The starting design was a nanobody (VHH) of 114 residues, modelled against a DUF3293 domain-containing protein from Pseudomonadota. None of these binders was made or assayed; all structures and binding effects are computed predictions.

Target: MTTASLIPSETLFAYLETNFIVFDEQMFILRIGQYCPTLSHLYKIHKTKTCLFITAYNPYGQILNESVNLKRNIDLATELEDKALKYCPAEGKHPSGDWPSESSYLVLSLSLEESCELGKKYEQNAIVWCDSDCVPQLILLR

Starting nanobody: QVQLQESGGGLVQAGGSLRLSCAASGSSIEDSLLGWYRQAPGKQREFVAISYQDRTKYAGSVKGRFTISRDNAKNTVYLQMNSLEPEDTAVYYCNVLQISGLYWGQGTQVTVSA

With each chain numbered sequentially, rather than by an antibody scheme, the binder's CDR2 lay against the target's N-terminal helix around F13. CDR3 ran along the target's C-terminal strand, Q137 to L140, and CDR1 touched the target's A4 and L12. The framework joined in, with Y37, Q44 and F47 meeting the target's loop at G33 and Y35. Each variant was compared with the reference, the best design up to that point.

## Variant 1: R55Y

The predicted interface for R55Y was far worse than that of the reference. In CDR2, R55 had rested on the target's S9 and F13. The variant found no reliable docking position, so I can only suggest that a rigid ring fitted this helix face less well than a flexible arginine.

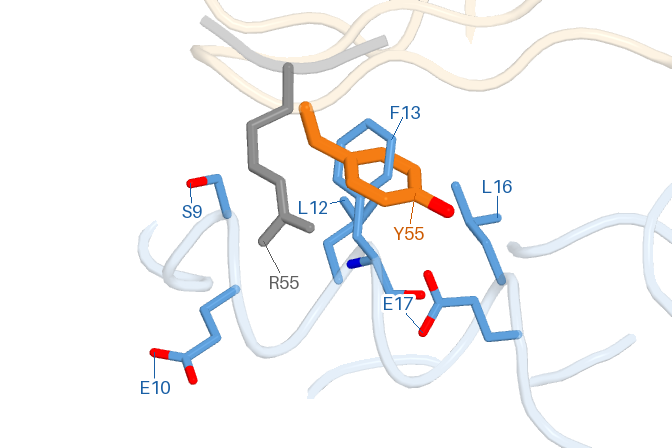
R55Y laid onto the reference pose near the target's S9 and F13, with the old side chain gray, the new one orange and target residues blue. Throughout, dashed lines are the polar contacts of just the one model drawn; the discussion ignores those that don't recur across predictions.

## Variant 2: S100D

With S100D, the complex was predicted to form far less readily. The CDR3 serine had touched the target's C116, hydrogen-bonded to K120 and paired backbones with L140. An aspartate might have formed a salt bridge with that lysine, but no dependable pose emerged. Partly burying a charge may have cost too much.

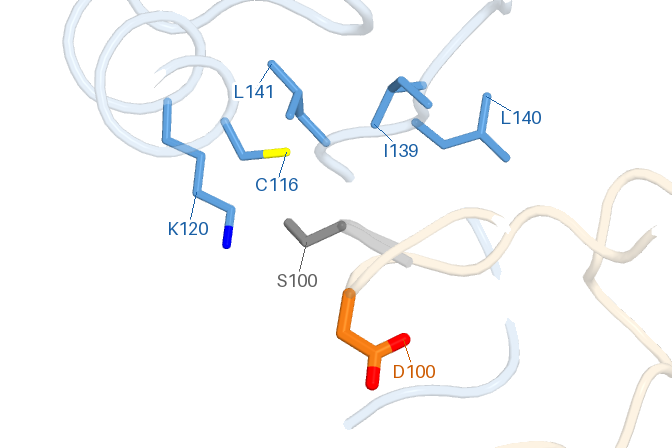
S100D laid onto the reference pose, beside the target's C116, K120 and L140.

## Variant 3: I99Y

With I99Y, the binder was expected to hold the target far less tightly. I99, in CDR3, had nestled against the target's last residues, L141 and R142. The variant's placement was uncertain, and perhaps tyrosine was too bulky for the site.

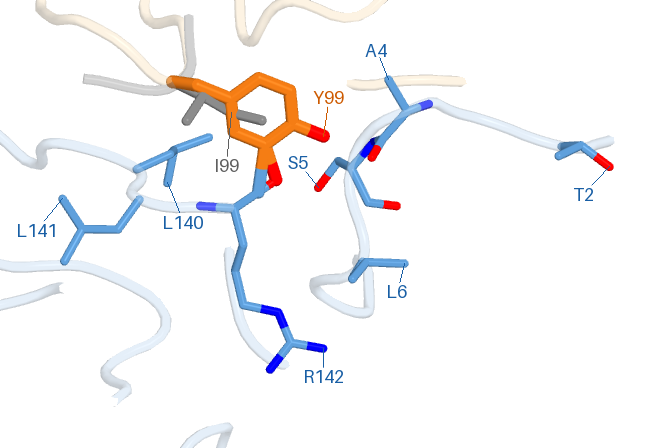
I99Y near the target's L141 and R142.

## Variant 4: I50W

I50W gave a much poorer modelled interface than the reference. In CDR2, I50 had made a simple hydrophobic contact with the target's L16. No convincing complex came out with tryptophan, whose double ring plausibly crowded the helix.

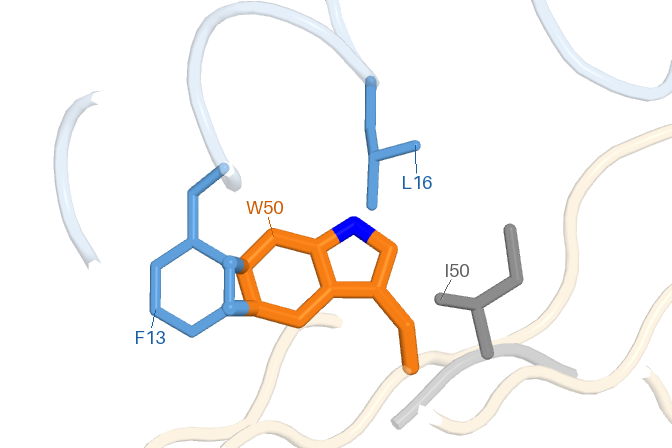
I50W facing the target's F13 and L16.

## Variant 5: T56I

After T56I, the complex was predicted to assemble much less readily. This CDR2 threonine had only grazed the target's F13, yet the variant could not be placed with confidence. So slight a contact does not explain the loss.

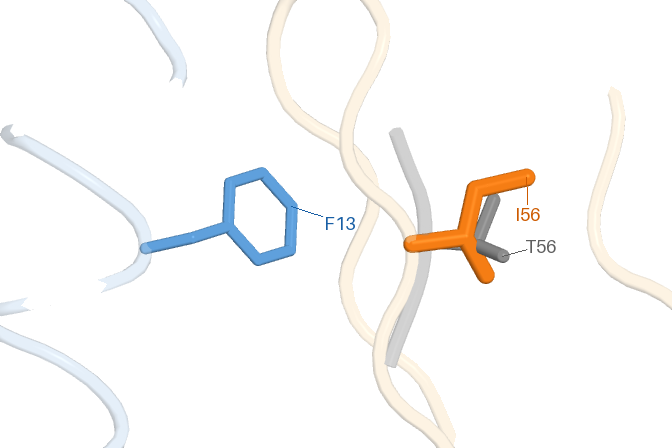
T56I laid onto the reference pose, near the target's F13.

## Variant 6: S100Y

With S100Y, the binder was expected to bind about as before. Tyrosine kept the backbone pairing with the target's L140 and lay against C116, K120 and L141, trading the hydrogen bond to K120 for one to the L141 backbone. Elsewhere, the binder's Q53 bonded to the target's S9, while L97 lost the target's I139. Evidently a large neutral side chain could fit, but the swap was not kept.

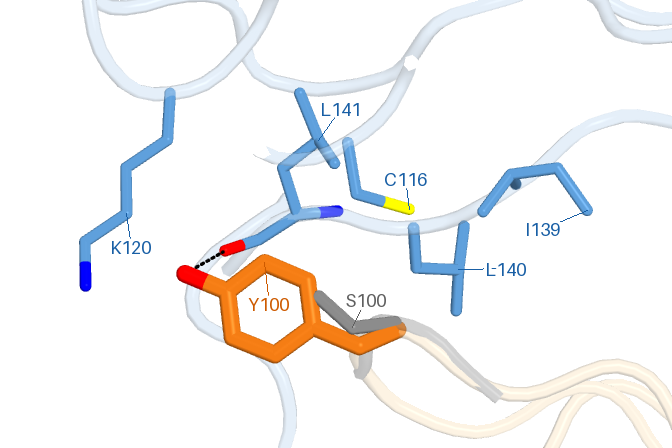
S100Y among the target's C116, K120, L140 and L141.

## Variant 7: L97Q

The predicted interface for L97Q was better, and it became the reference. The CDR3 leucine had leaned on the target's L138 and I139, whereas glutamine hydrogen-bonded to Q137 and the L138 backbone. The binder's L33 also reached the target's L140. An exposed strand edge offers polar groups that leucine cannot satisfy, which may explain the gain.

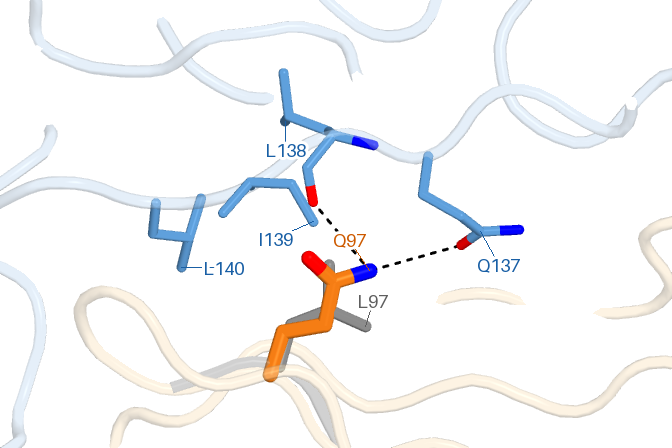
L97Q along the target's strand from Q137 to L140.

## Variant 8: K57R

With K57R, the complex was predicted to form about as readily. In the reference, this CDR2 lysine lay on the target's F13 and L16. Arginine kept F13 and exchanged the L16 packing for a hydrogen bond to its backbone. Both left a positive charge near the target's R31, and the lysine stayed.

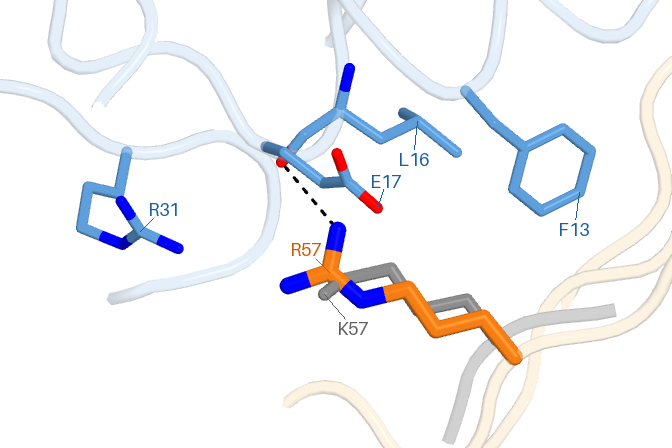
K57R beside the target's F13, L16 and R31.

## Variant 9: Y52F

Y52F was expected to weaken binding. This CDR2 ring still sat against the target's S5, S9, L12 and F13, but its hydrogen bonds to S5 and the I7 backbone were gone. The binder's R55 gained contacts with the target's S9 and E10, while L33 lost the target's L140. Since only a hydroxyl had been removed, I read its bonds as a real contribution.

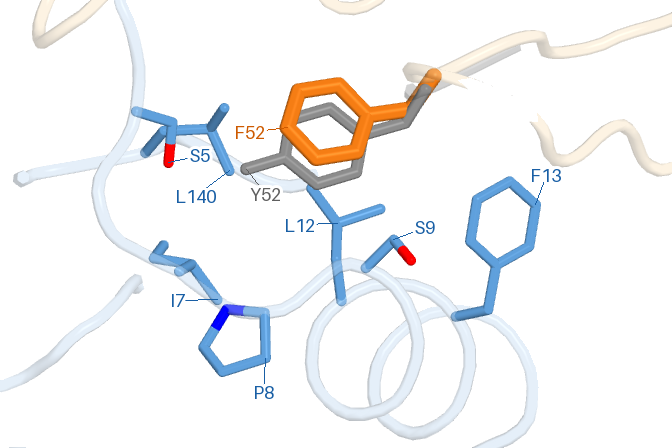
Y52F among the target's S5, I7, S9, L12 and F13.

## Variant 10: Q97T

Q97T improved the modelled interface and was carried forward. Threonine gave up both of glutamine's hydrogen bonds and settled against the target's L140. Meanwhile, the binder's L33 reached the target's L138, and N95 bonded to the target's Q137. Glutamine's own bonds were therefore dispensable; a smaller polar residue probably let its neighbours approach the strand.

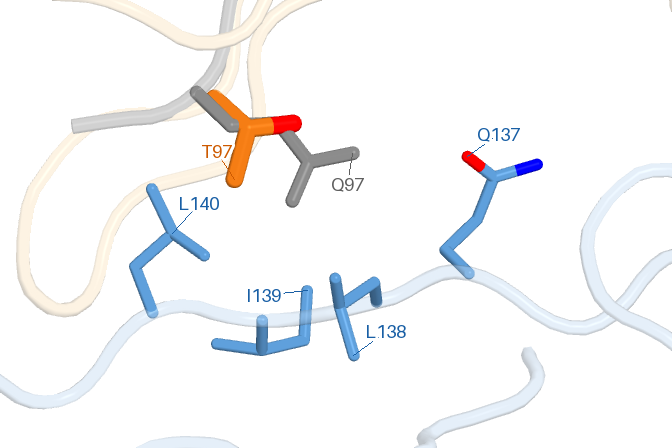
Q97T beside the target's Q137, L138 and L140.

## Variant 11: G101S

With G101S, the complex was predicted to form more readily, making this the new reference. The glycine had no consistent target contact, and serine merely brushed the target's I139. That hardly accounts for the gain, though replacing glycine may have steadied CDR3.

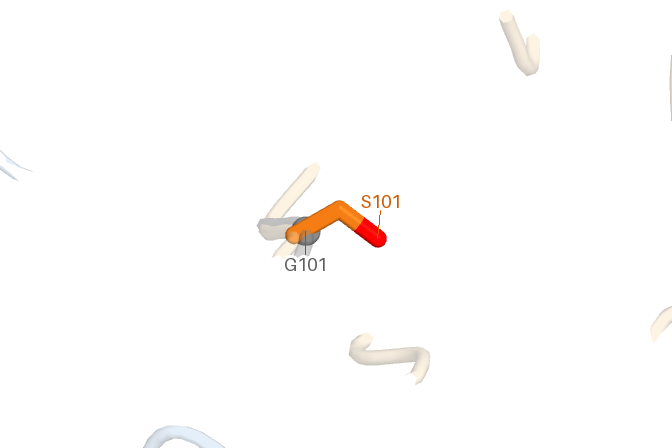
G101S, with no target residue close enough to be drawn.

## Variant 12: L102S

With L102S, the binder was expected to bind far more weakly. The CDR3 leucine had covered the target's Q137 and I139, while serine offered only a hydrogen bond to Q137. The binder's L33, Y37 and F47 lost links to the target's L138, Q137 and G33 respectively. A new salt bridge from K57 to the target's E17 apparently could not compensate.

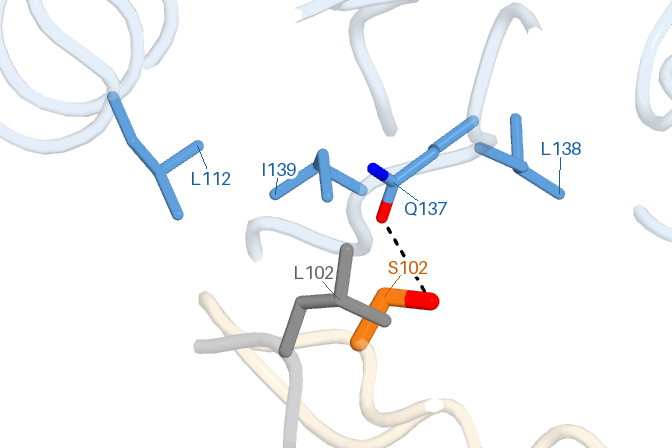
L102S near the target's Q137 and I139.

## Variant 13: I99V

The predicted interface for I99V was about equal to the reference's, so isoleucine remained. Valine preserved the packing against the target's T3, L141 and R142 and added a backbone hydrogen bond with T3. The binder's D31 and Q98 also gained contacts, with the target's S5 and T3. Either branched aliphatic residue seemed sufficient.

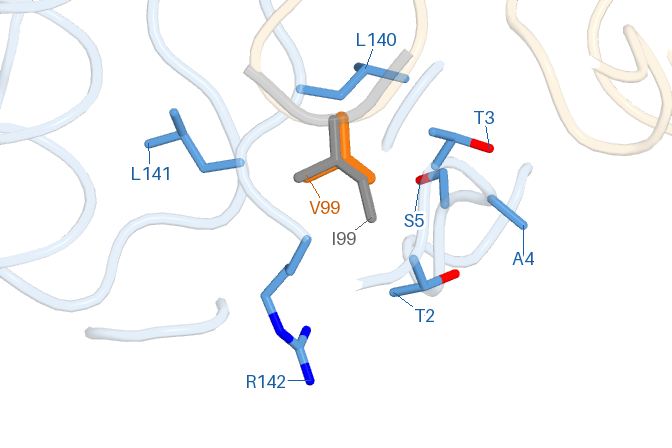
I99V between the target's T3, L141 and R142.

## Variant 14: L102T

After L102T, the complex was predicted to form far less readily. Threonine still touched the target's Q137 and I139, but the binder's L33, Y37 and K57 lost links to the target's L138, Q137 and L16 respectively. Taken with the serine result, this suggests that leucine's hydrophobic bulk helped seat the surrounding interface.

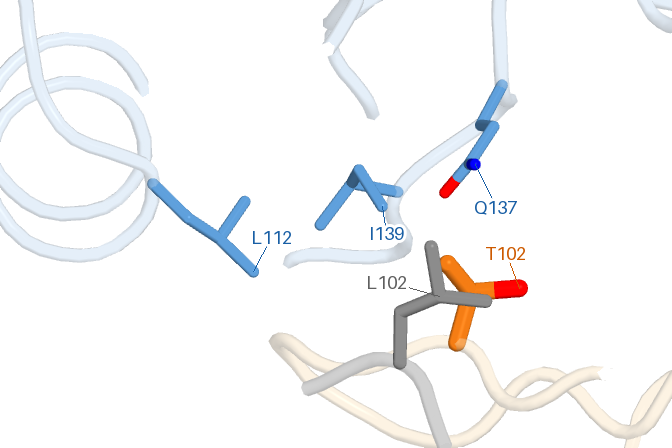
L102T against the target's Q137 and I139.

## Variant 15: Y52G

With Y52G, expected binding fell sharply. Tyrosine's packing and hydrogen bonds vanished, leaving a glancing contact with the target's F13. The binder's D54 replaced Q53 at the target's S9, and L33 lost the target's L138. The loss exceeded that with phenylalanine, implying that the ring mattered as well as the hydroxyl.

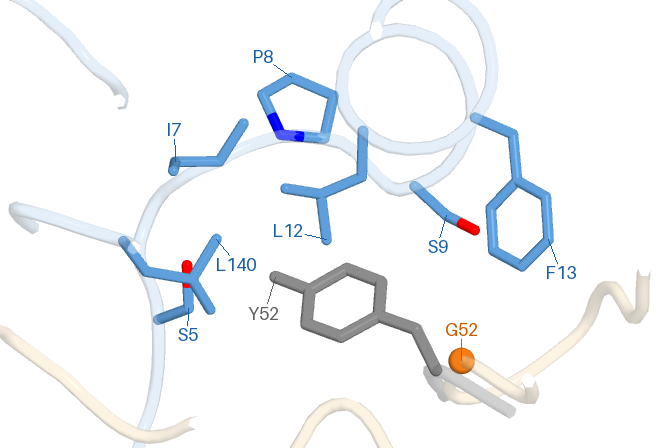
Y52G facing the target's S5, S9, L12 and F13.

## Variant 16: L33R

The modelled interface for L33R was far worse than the reference's. In CDR1, L33 had sat against the target's L138 and L140. Arginine bonded to Q137 instead, and the binder's T97 lost the target's L140, although Q53 gained a bond to the target's S9 backbone. A charged group probably suited this leucine-rich patch poorly.

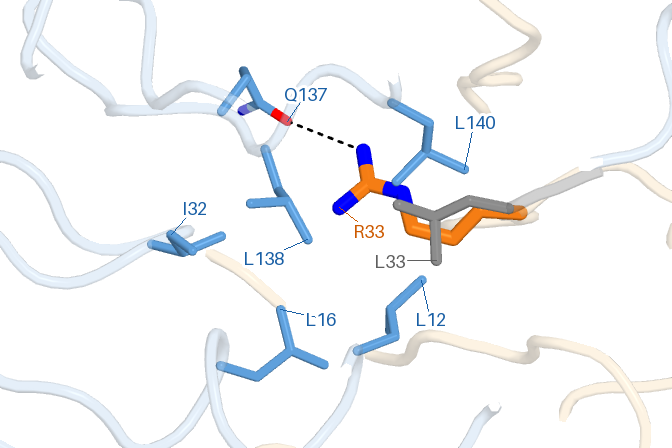
L33R near the target's Q137, L138 and L140.

## Variant 17: T56V

With T56V, the complex was predicted to form about as readily, and the swap was not retained. Valine skimmed the target's F13 as threonine had, and the binder's D54 gained a bond to the target's S9. The hydroxyl thus seemed unnecessary. Isoleucine's extra size might explain its earlier loss, but the contacts cannot confirm that.

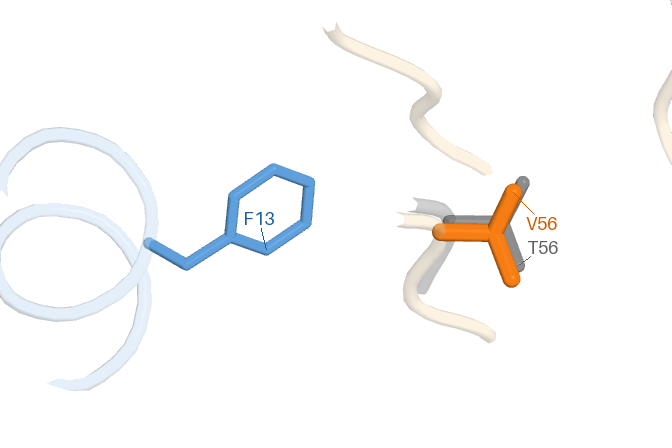
T56V near the target's F13.

## Variant 18: S100P

With S100P, the binder was expected to grip the target much less tightly. Proline touched the target's C116 and K120 but lost the hydrogen bonds to K120 and L140. The binder's I99 gained the target's S5, while L33 and K57 lost the target's L138 and L16. Proline lacks a backbone NH, so I suspect the broken L140 pairing, which tyrosine had preserved.

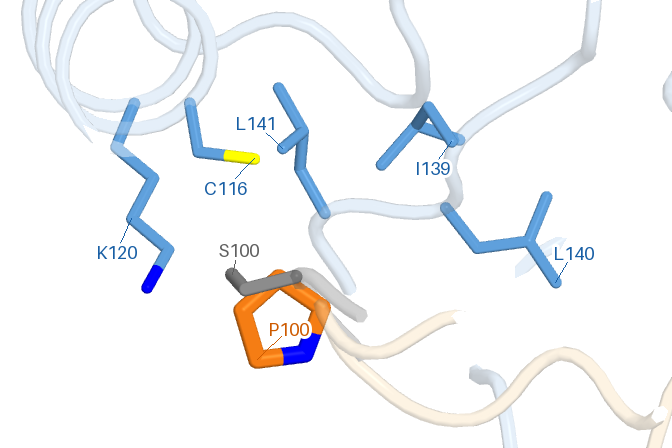
S100P beside the target's C116, K120 and L140.

## The resulting design

The best design overall was variant 11, carrying L97T + G101S, with position 97 reached by way of glutamine. Its predicted binding was far better than that of the start, and its interface was modelled with confidence.

Final nanobody: QVQLQESGGGLVQAGGSLRLSCAASGSSIEDSLLGWYRQAPGKQREFVAISYQDRTKYAGSVKGRFTISRDNAKNTVYLQMNSLEPEDTAVYYCNVTQISSLYWGQGTQVTVSA

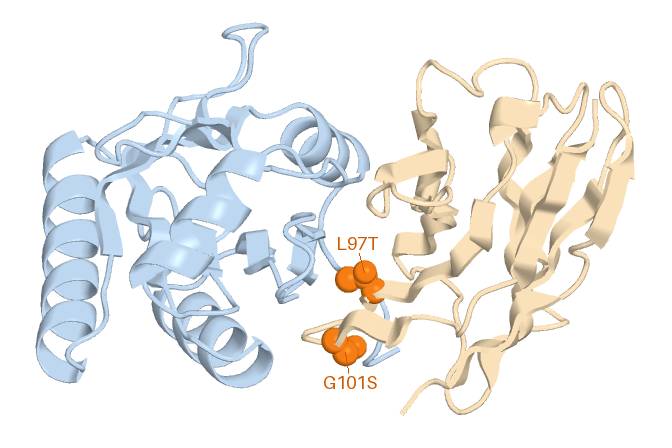
The whole final complex, with the target pale blue, the binder pale orange and the side chains that differ from the start as orange spheres.

Against the target's N-terminal helix, the predictions favored tyrosine at binder position 52, for both its ring and its hydroxyl. Around it they preferred isoleucine to tryptophan at 50 and arginine to tyrosine at 55. They accepted threonine or valine at 56, though not isoleucine, and lysine or arginine at 57.

Along the target's C-terminal strand, they favored leucines at binder positions 33 and 102, a small polar threonine at 97, isoleucine or valine at 99, and serine over glycine at 101. Position 100 did best with a neutral residue able to pair backbones with the target's L140, either serine or tyrosine. The swaps to avoid, on these predictions, were a charge at 33 or 100, proline at 100, a small polar residue at 102, and a bulky aromatic at 50, 55 or 99.